# Nanobody design against UPF0235 protein DCQ77_11960

The target was UPF0235 protein DCQ77_11960 from Betaproteobacteria, possibly a single domain of it.

Target sequence: MQFEPEQARILLYVQPGASSSEIVGLHDGALKLRVAAAAVDGKANTMVCHLIADAFALPRRCVKITVGAKSRRKTIIITPLDGEAAQKLEEMGKRYDKSS

Starting nanobody sequence: QVQLVESGGGLVQAGGSLRLSCAASESISSFAAMGWFRQAPGPEREFVATIMISIGISYYRNSVKGRFTISRDNAKNTVYLQMNNMKPEDTAVYYCAAKRGYDGLRGRGYDYWGQGTQVTVSS

In silico complex, binder last:
Amino acid sequence: MQFEPEQARILLYVQPGASSSEIVGLHDGALKLRVAAAAVDGKANTMVCHLIADAFALPRRCVKITVGAKSRRKTIIITPLDGEAAQKLEEMGKRYDKSS
Amino acid sequence: QVQLVESGGGLVQAGGSLRLSCAASESISSFAAMGWFRQAPGPEREFVATIMISIGISYYRNSVKGRFTISRDNAKNTVYLQMNNMKPEDTAVYYCAAKRGYDGLRGRGYDYWGQGTQVTVSS
Repeated sequence: MQFEPEQARILLYVQPGASSSEIVGLHDGALKLRVAAAAVDGKANTMVCHLIADAFALPRRCVKITVGAKSRRKTIIITPLDGEAAQKLEEMGKRYDKSS
Repeated sequence: QVQLVESGGGLVQAGGSLRLSCAASESISSFAAMGWFRQAPGPEREFVATIMISIGISYYRNSVKGRFTISRDNAKNTVYLQMNNMKPEDTAVYYCAAKRGYDGLRGRGYDYWGQGTQVTVSS
């Protein structure tokens, strides 16, 4: 029997005030993002959700910050999670597997 | 040879909490993912949650989202399942599993399994 559709949870480290918005690697086991928004909570948080949604070809409404809205360390949830998005997340995990 | 040892199972009242642990006999960094599966009376083992060890992205069965959290502690070679607001339908034997490949992290291809720990939720 196959498993049901699911949600994904991603730990982030977010660096605001950058020149551009991008996923840049890992920071202490979390996915590191730079965002081109001031460290004002609402704007940086919106940019984070949009960057993740766009990177994984998700509707923006599917990406929500659940923990750490006022912190550089944030937790986001992606729900609902479809197979294409799940595959893109698996590819990202593989990309950052192991140190050199 | 890989050994996975579950602990933390037991009896809990509905609405209560339990925390399961899965200790690995080797560095968990060697795995692509570790996860929790459960088997209630019935024919099939079901997916509960999994975590990619490298990047910490976790996946959940819909029925446990918001109630269960999987986490990892690489220094202790341990993965945890925090189970909150438990319901009688969560009653099952819970198995820890691990795999080295990235394909199908929510399904097939888990190569290493623990012995299971019973979780019982009374109403």

Every verdict on binding came from a predicted interface, so structures and outcomes alike were computed, not measured.

## CDR2 and CDR3 along the target's helix and strand

Changing the binder's methionine 52 to leucine, in CDR2, gave a variant that ranked better than the starting design. Met52 had rested against Leu89 and Glu90 of the target's helix, and the shorter leucine kept only Glu90. The benefit may have come through the binder's framework: Tyr60 gained a backbone hydrogen bond with target Glu6, and Phe37 and Arg45 met target Met1, although Lys65 lost its hydrogen bond to target Thr79. Leu52 was carried forward.

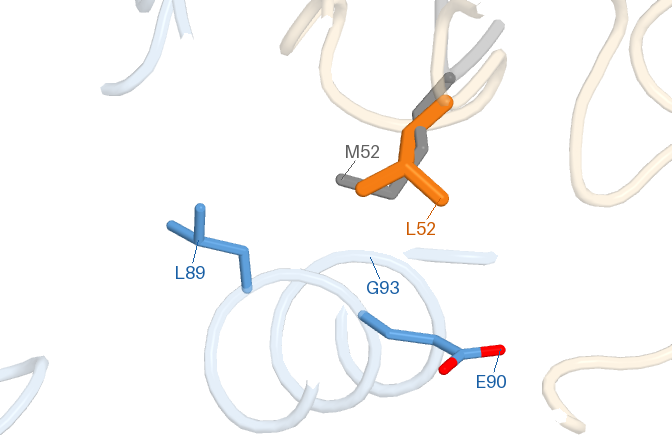
Methionine 52 to leucine, with the old side chain in gray, the new one in orange, and target Leu89, Glu90 and Gly93 in blue. Dashes in these pictures mark polar contacts in a single prediction; the discussion ignores those that don't recur across predictions.

Aspartate 103 to isoleucine, in CDR3, ranked far worse than the best design so far. Asp103 had only grazed target Glu90, yet without it the nanobody could not be placed reliably on the target. So slight a contact did not explain the loss.

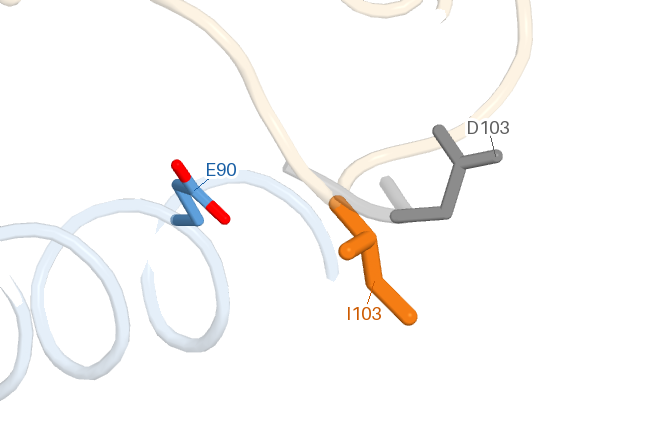
Aspartate 103 to isoleucine, beside target Glu90.

With isoleucine 55 changed to asparagine in CDR2, the design came out far behind in the prediction. Ile55 had nestled among target Leu26, Met92, Gly93 and Tyr96, whereas the variant had no dependable binding position. Asparagine is similar in size but polar, and its amide was probably a poor match for this largely hydrophobic patch.

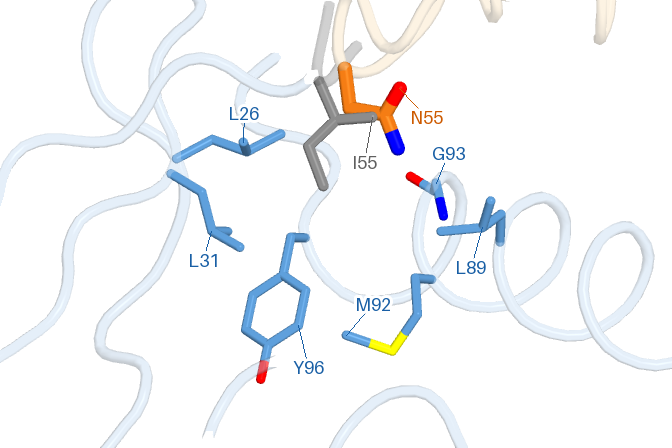
Isoleucine 55 to asparagine, among target Leu26, Leu31, Leu89, Met92, Gly93 and Tyr96.

Next door in CDR2, serine 54 to arginine ranked worse. Ser54 had hydrogen bonded to the backbone of target Gly93 and touched target Asp97. Arginine gave up that bond, formed a salt bridge with Asp97 and shifted the nanobody. Some contacts appeared, including a backbone bond from binder Gly56 to target Leu11, but framework contacts with target Met1 and Phe3 disappeared. The new charge pair apparently did not make up for the disruption.

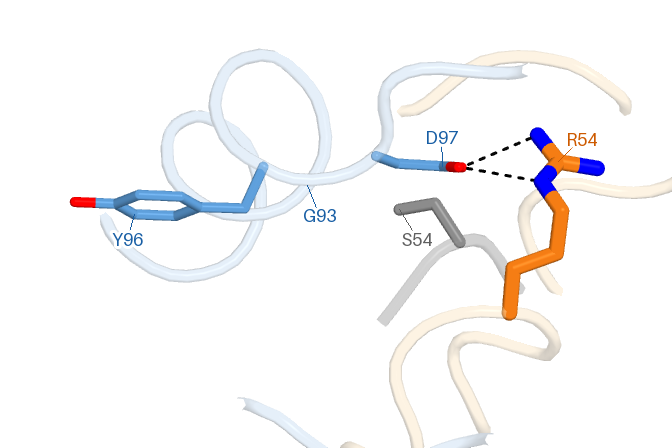
Serine 54 to arginine, near target Gly93, Tyr96 and Asp97.

Leucine 105 to tyrosine, in CDR3, left the ranking about the same. Leu105 had made only glancing contact with target Glu90, while the larger ring lay against target Gly83 and Gln87. The added contact brought no evident advantage, and leucine stayed.

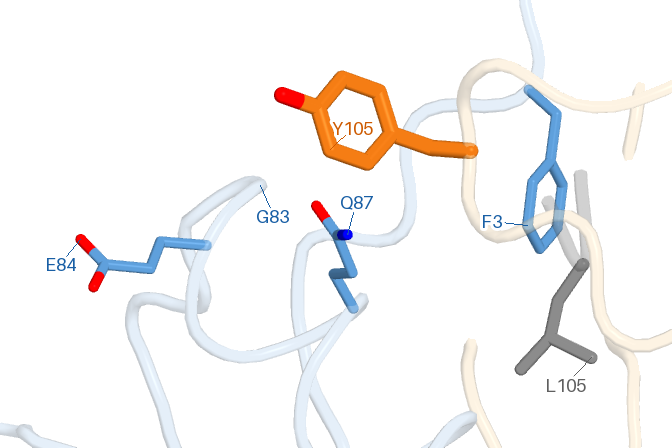
Leucine 105 to tyrosine, with the old binder laid onto the new pose near target Phe3, Gly83, Glu84 and Gln87.

The change of isoleucine 57 to proline, in CDR2, ranked far worse. Ile57 had spanned target Ile10 on a strand and Leu89 on the helix, and no convincing complex emerged for the variant. Proline has less reach and no backbone NH, so it may have both emptied that space and distorted the neighbouring backbone pairing between binder Ser58 and target Arg9.

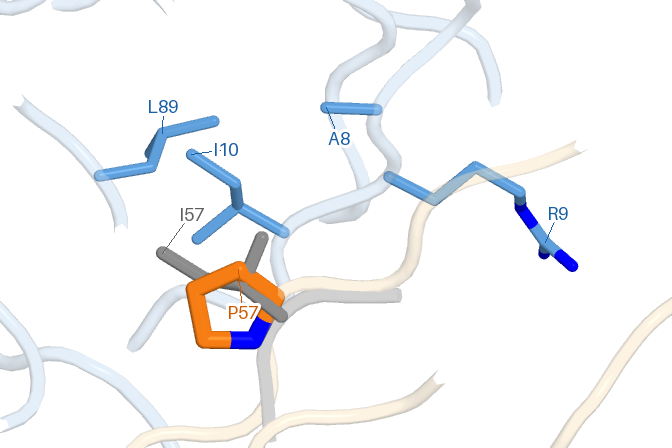
Isoleucine 57 to proline, with target Ala8, Arg9, Ile10 and Leu89.

Serine 54 to proline came out behind the best design so far. Proline still touched target Asp97 but could not donate a hydrogen bond to the backbone of target Gly93. Since the very different arginine had also lost this bond and ranked worse, serine's small hydrogen-bonding side chain seemed to matter.

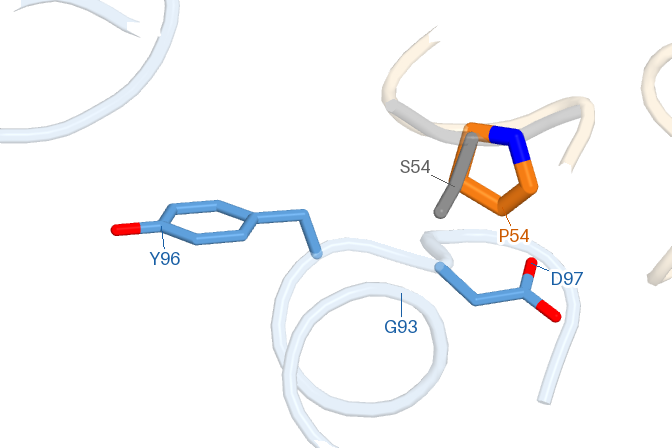
Serine 54 to proline, beside target Gly93, Tyr96 and Asp97.

Changing isoleucine 57 to tyrosine put the design far behind in the prediction. The fit against target Ile10 and Leu89 gave way to an uncertain placement of the whole nanobody, perhaps because the ring was too bulky for the gap. Together with the proline variant, this suggested a site that was selective about shape.

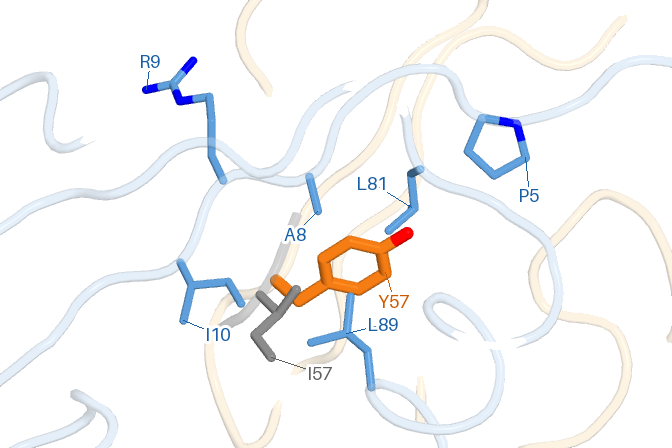
Isoleucine 57 to tyrosine, among target Pro5, Ala8, Arg9, Ile10, Leu81 and Leu89.

## CDR3 and the charged face of the helix

Leucine 105 to isoleucine came out roughly level with the best design so far. Isoleucine sat more fully against target Glu90 than leucine had, while binder Phe37 and Arg45 lost touch with target Met1. Position 105 had now tolerated two differently shaped replacements, and leucine was again retained.

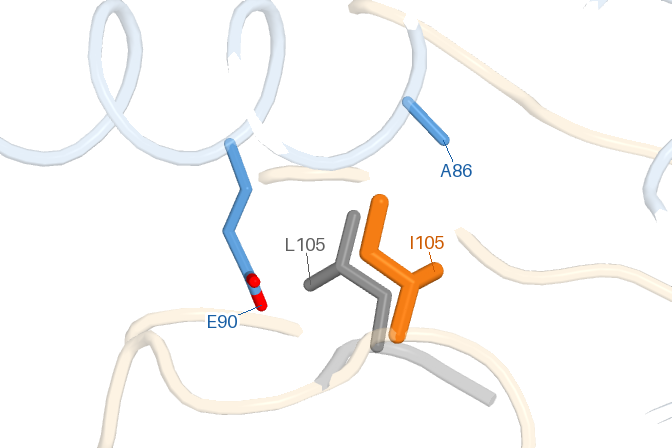
Leucine 105 to isoleucine, next to target Ala86 and Glu90.

A variant changing tyrosine 102 to serine ranked worse. The tyrosine had lain across target Gly93, Lys94 and Asp97 and hydrogen bonded to Asp97, whereas serine offered only a backbone hydrogen bond to Lys94. Binder Ser54 also lost its bond to target Gly93, and binder Ile55 parted from target Met92 and Tyr96. New contacts with target Ala86 and Glu6 did not compensate. The ring may therefore have helped to seat CDR2 as well as covering the helix.

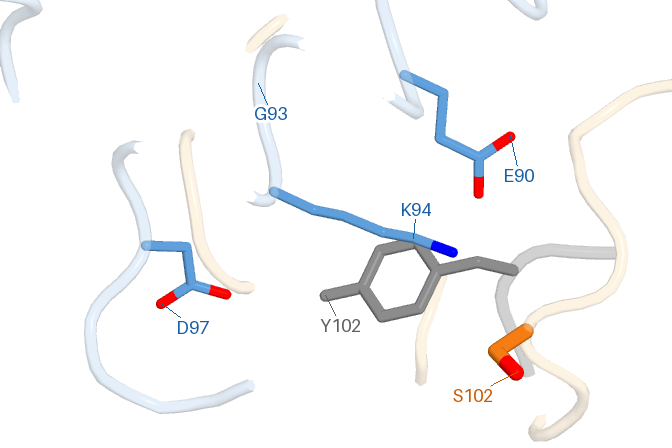
Tyrosine 102 to serine, facing target Glu90, Gly93, Lys94 and Asp97.

Tyrosine 102 to arginine ranked far worse than the best design so far. Arginine formed a salt bridge with target Asp97, and met target Lys94 through both packing and a backbone hydrogen bond, but no longer covered target Gly93. Binder Ser54 again lost its bond to Gly93 and binder Ile55 left target Met92, despite gains at target Met1, Gln2 and Ala86. A complementary charge seemed no substitute for the flat ring, though the contacts did not explain why the drop was so large.

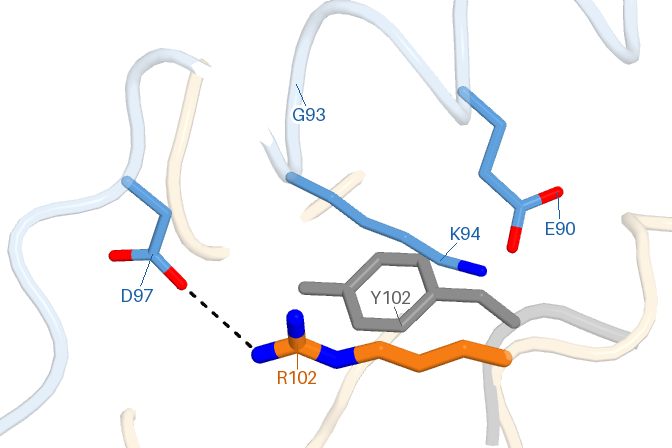
Tyrosine 102 to arginine, with target Glu90, Gly93, Lys94 and Asp97.

When glycine 101 was changed to proline, the variant fell far behind in the prediction. Gly101 had no consistent contact with the target, yet the change left no reliable model of the complex. Glycine allows backbone angles that proline forbids, so CDR3 may have lost the shape that presented its neighbouring Tyr102.

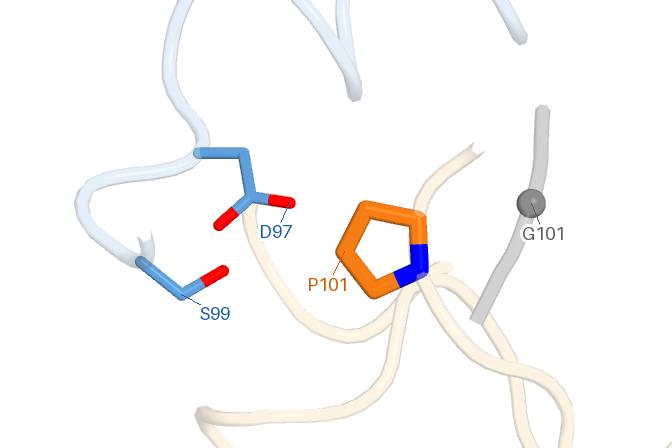
Glycine 101 to proline, with the variant laid onto the earlier design's pose near target Asp97 and Ser99.

Lysine 99 to arginine, also in CDR3, ranked far better. Lysine had hardly reached target Glu90, but arginine formed a salt bridge with it, and binder Tyr59 now leaned on the same glutamate and hydrogen bonded to it. With the charge unchanged, the gain probably came from arginine's longer reach and its flat guanidinium group, which pairs well with a carboxylate. This variant, with Leu52 and Arg99, became the best design so far.

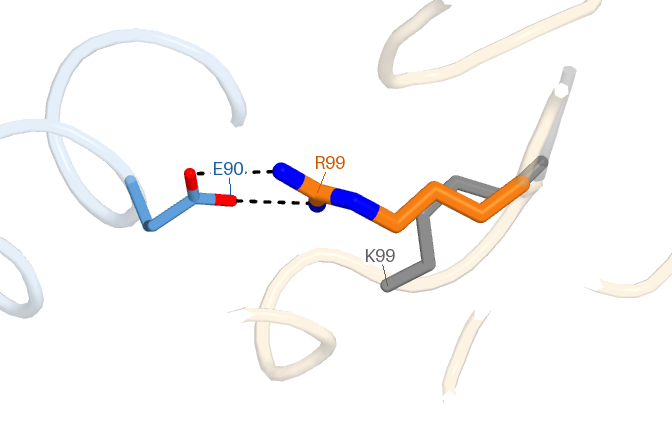
Lysine 99 to arginine, opposite target Glu90.

Against that design, arginine 99 to glycine ranked far worse. Removing the side chain erased the salt bridge, and binder Tyr59 and Leu52 lost their contacts with target Glu90 too. A new bond from the backbone of binder Leu105 to Glu90 did not offset this. The result supported the idea that arginine organized the contacts around the glutamate, and Arg99 was kept.

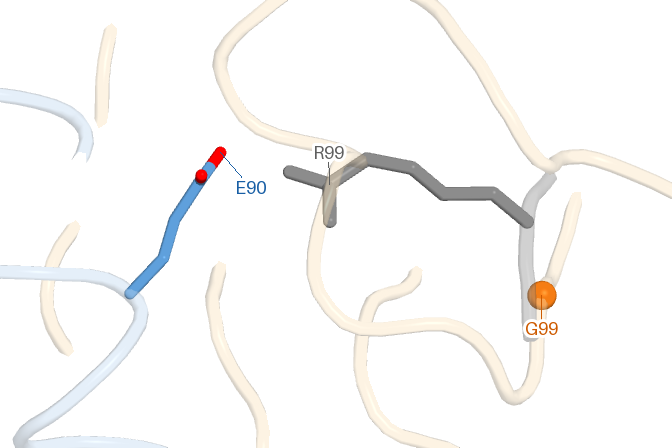
Arginine 99 to glycine, opposite target Glu90.

## The strand edge and the CDR1 rim

Glycine 56 to alanine, in CDR2, came out ahead in the prediction. Gly56 had only brushed target Arg9. Alanine made backbone-to-backbone hydrogen bonds with target Leu11 and Gly29 and settled against Leu11. Its methyl group may have steadied the loop in a shape suited to that pairing. This appeared to outweigh the contacts lost between binder Leu52 and target Glu90, and between binder Ile55 and target Met92 and Gly93. Ala56 was carried forward.

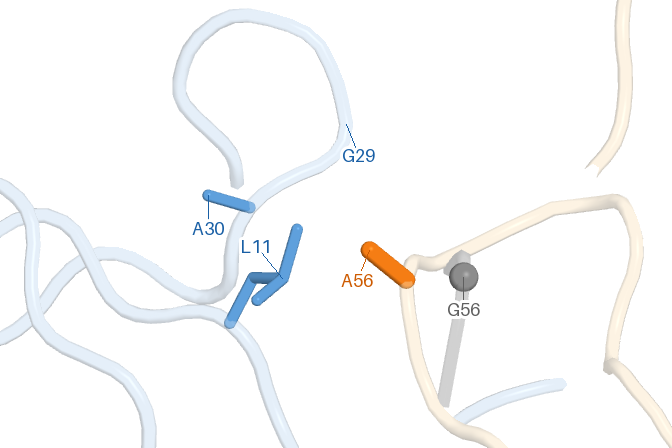
Glycine 56 to alanine, alongside target Leu11, Gly29 and Ala30.

Serine 29 to lysine, in CDR1, made little difference to the ranking. Serine had skimmed target Asp97 and Ser99, and lysine only skimmed Asp97, with no salt bridge. The position was probably too peripheral for the added charge to count, and the change was not kept.

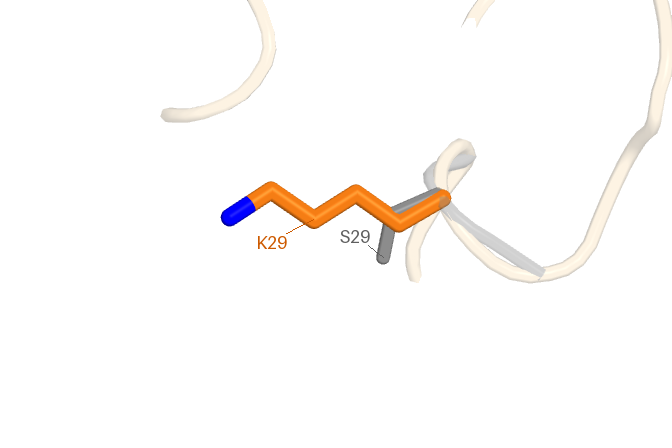
Serine 29 to lysine, with no target residue close enough to be drawn.

## The interface as a whole

The best design overall combined methionine 52 to leucine, glycine 56 to alanine and lysine 99 to arginine. It ranked far better than the starting nanobody, and its interface was predicted with confidence.

Final nanobody sequence: QVQLVESGGGLVQAGGSLRLSCAASESISSFAAMGWFRQAPGPEREFVATILISIAISYYRNSVKGRFTISRDNAKNTVYLQMNNMKPEDTAVYYCAARRGYDGLRGRGYDYWGQGTQVTVSS

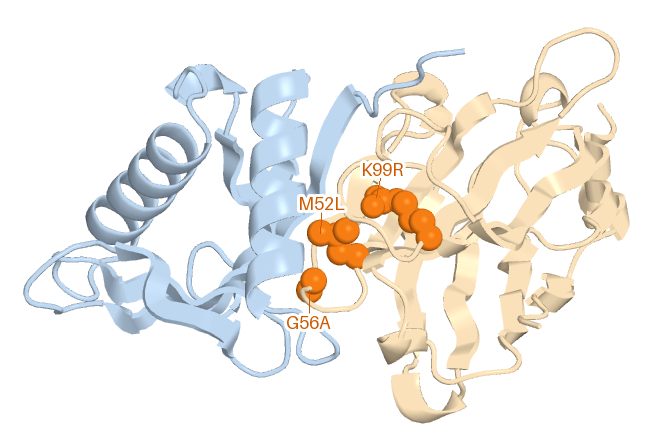
The final complex, with the target in pale blue, the binder in pale orange and the changed side chains of Leu52, Ala56 and Arg99 as orange spheres.

The predictions favored a binder that paired its backbone with the target's strand while covering the adjacent helix with side chains. Binder Ala56, Ser58 and Tyr60 supplied the pairing along target Glu6 to Leu11, with alanine preferred to glycine at 56. Branched hydrophobic side chains suited positions 55 and 57: Ile55 met target Leu26, Leu31 and Tyr96, and Ile57 met target Ile10 and Leu89. Leucine was preferred to methionine at 52, possibly for indirect reasons.

On the helix, the favored arrangement held target Glu90 with binder Arg99 and Tyr59, bonded the small Ser54 to the backbone of target Gly93, and laid the aromatic Tyr102 across target Gly93, Lys94 and Asp97. Binder positions 29 and 105 tolerated the changes tried, without benefit.

The predictions argued against asparagine at binder position 55, a bulky ring at 57, proline at 54, 57 or 101, and stripping back the side chain at 99 or 102. They also disfavored isoleucine in place of Asp103, so sparse contact did not make a position safe to change. Arginine helped at 99, where its salt bridge added to the existing interface, but ranked worse at 54 and far worse at 102, where a bridge to target Asp97 came at the expense of established contacts.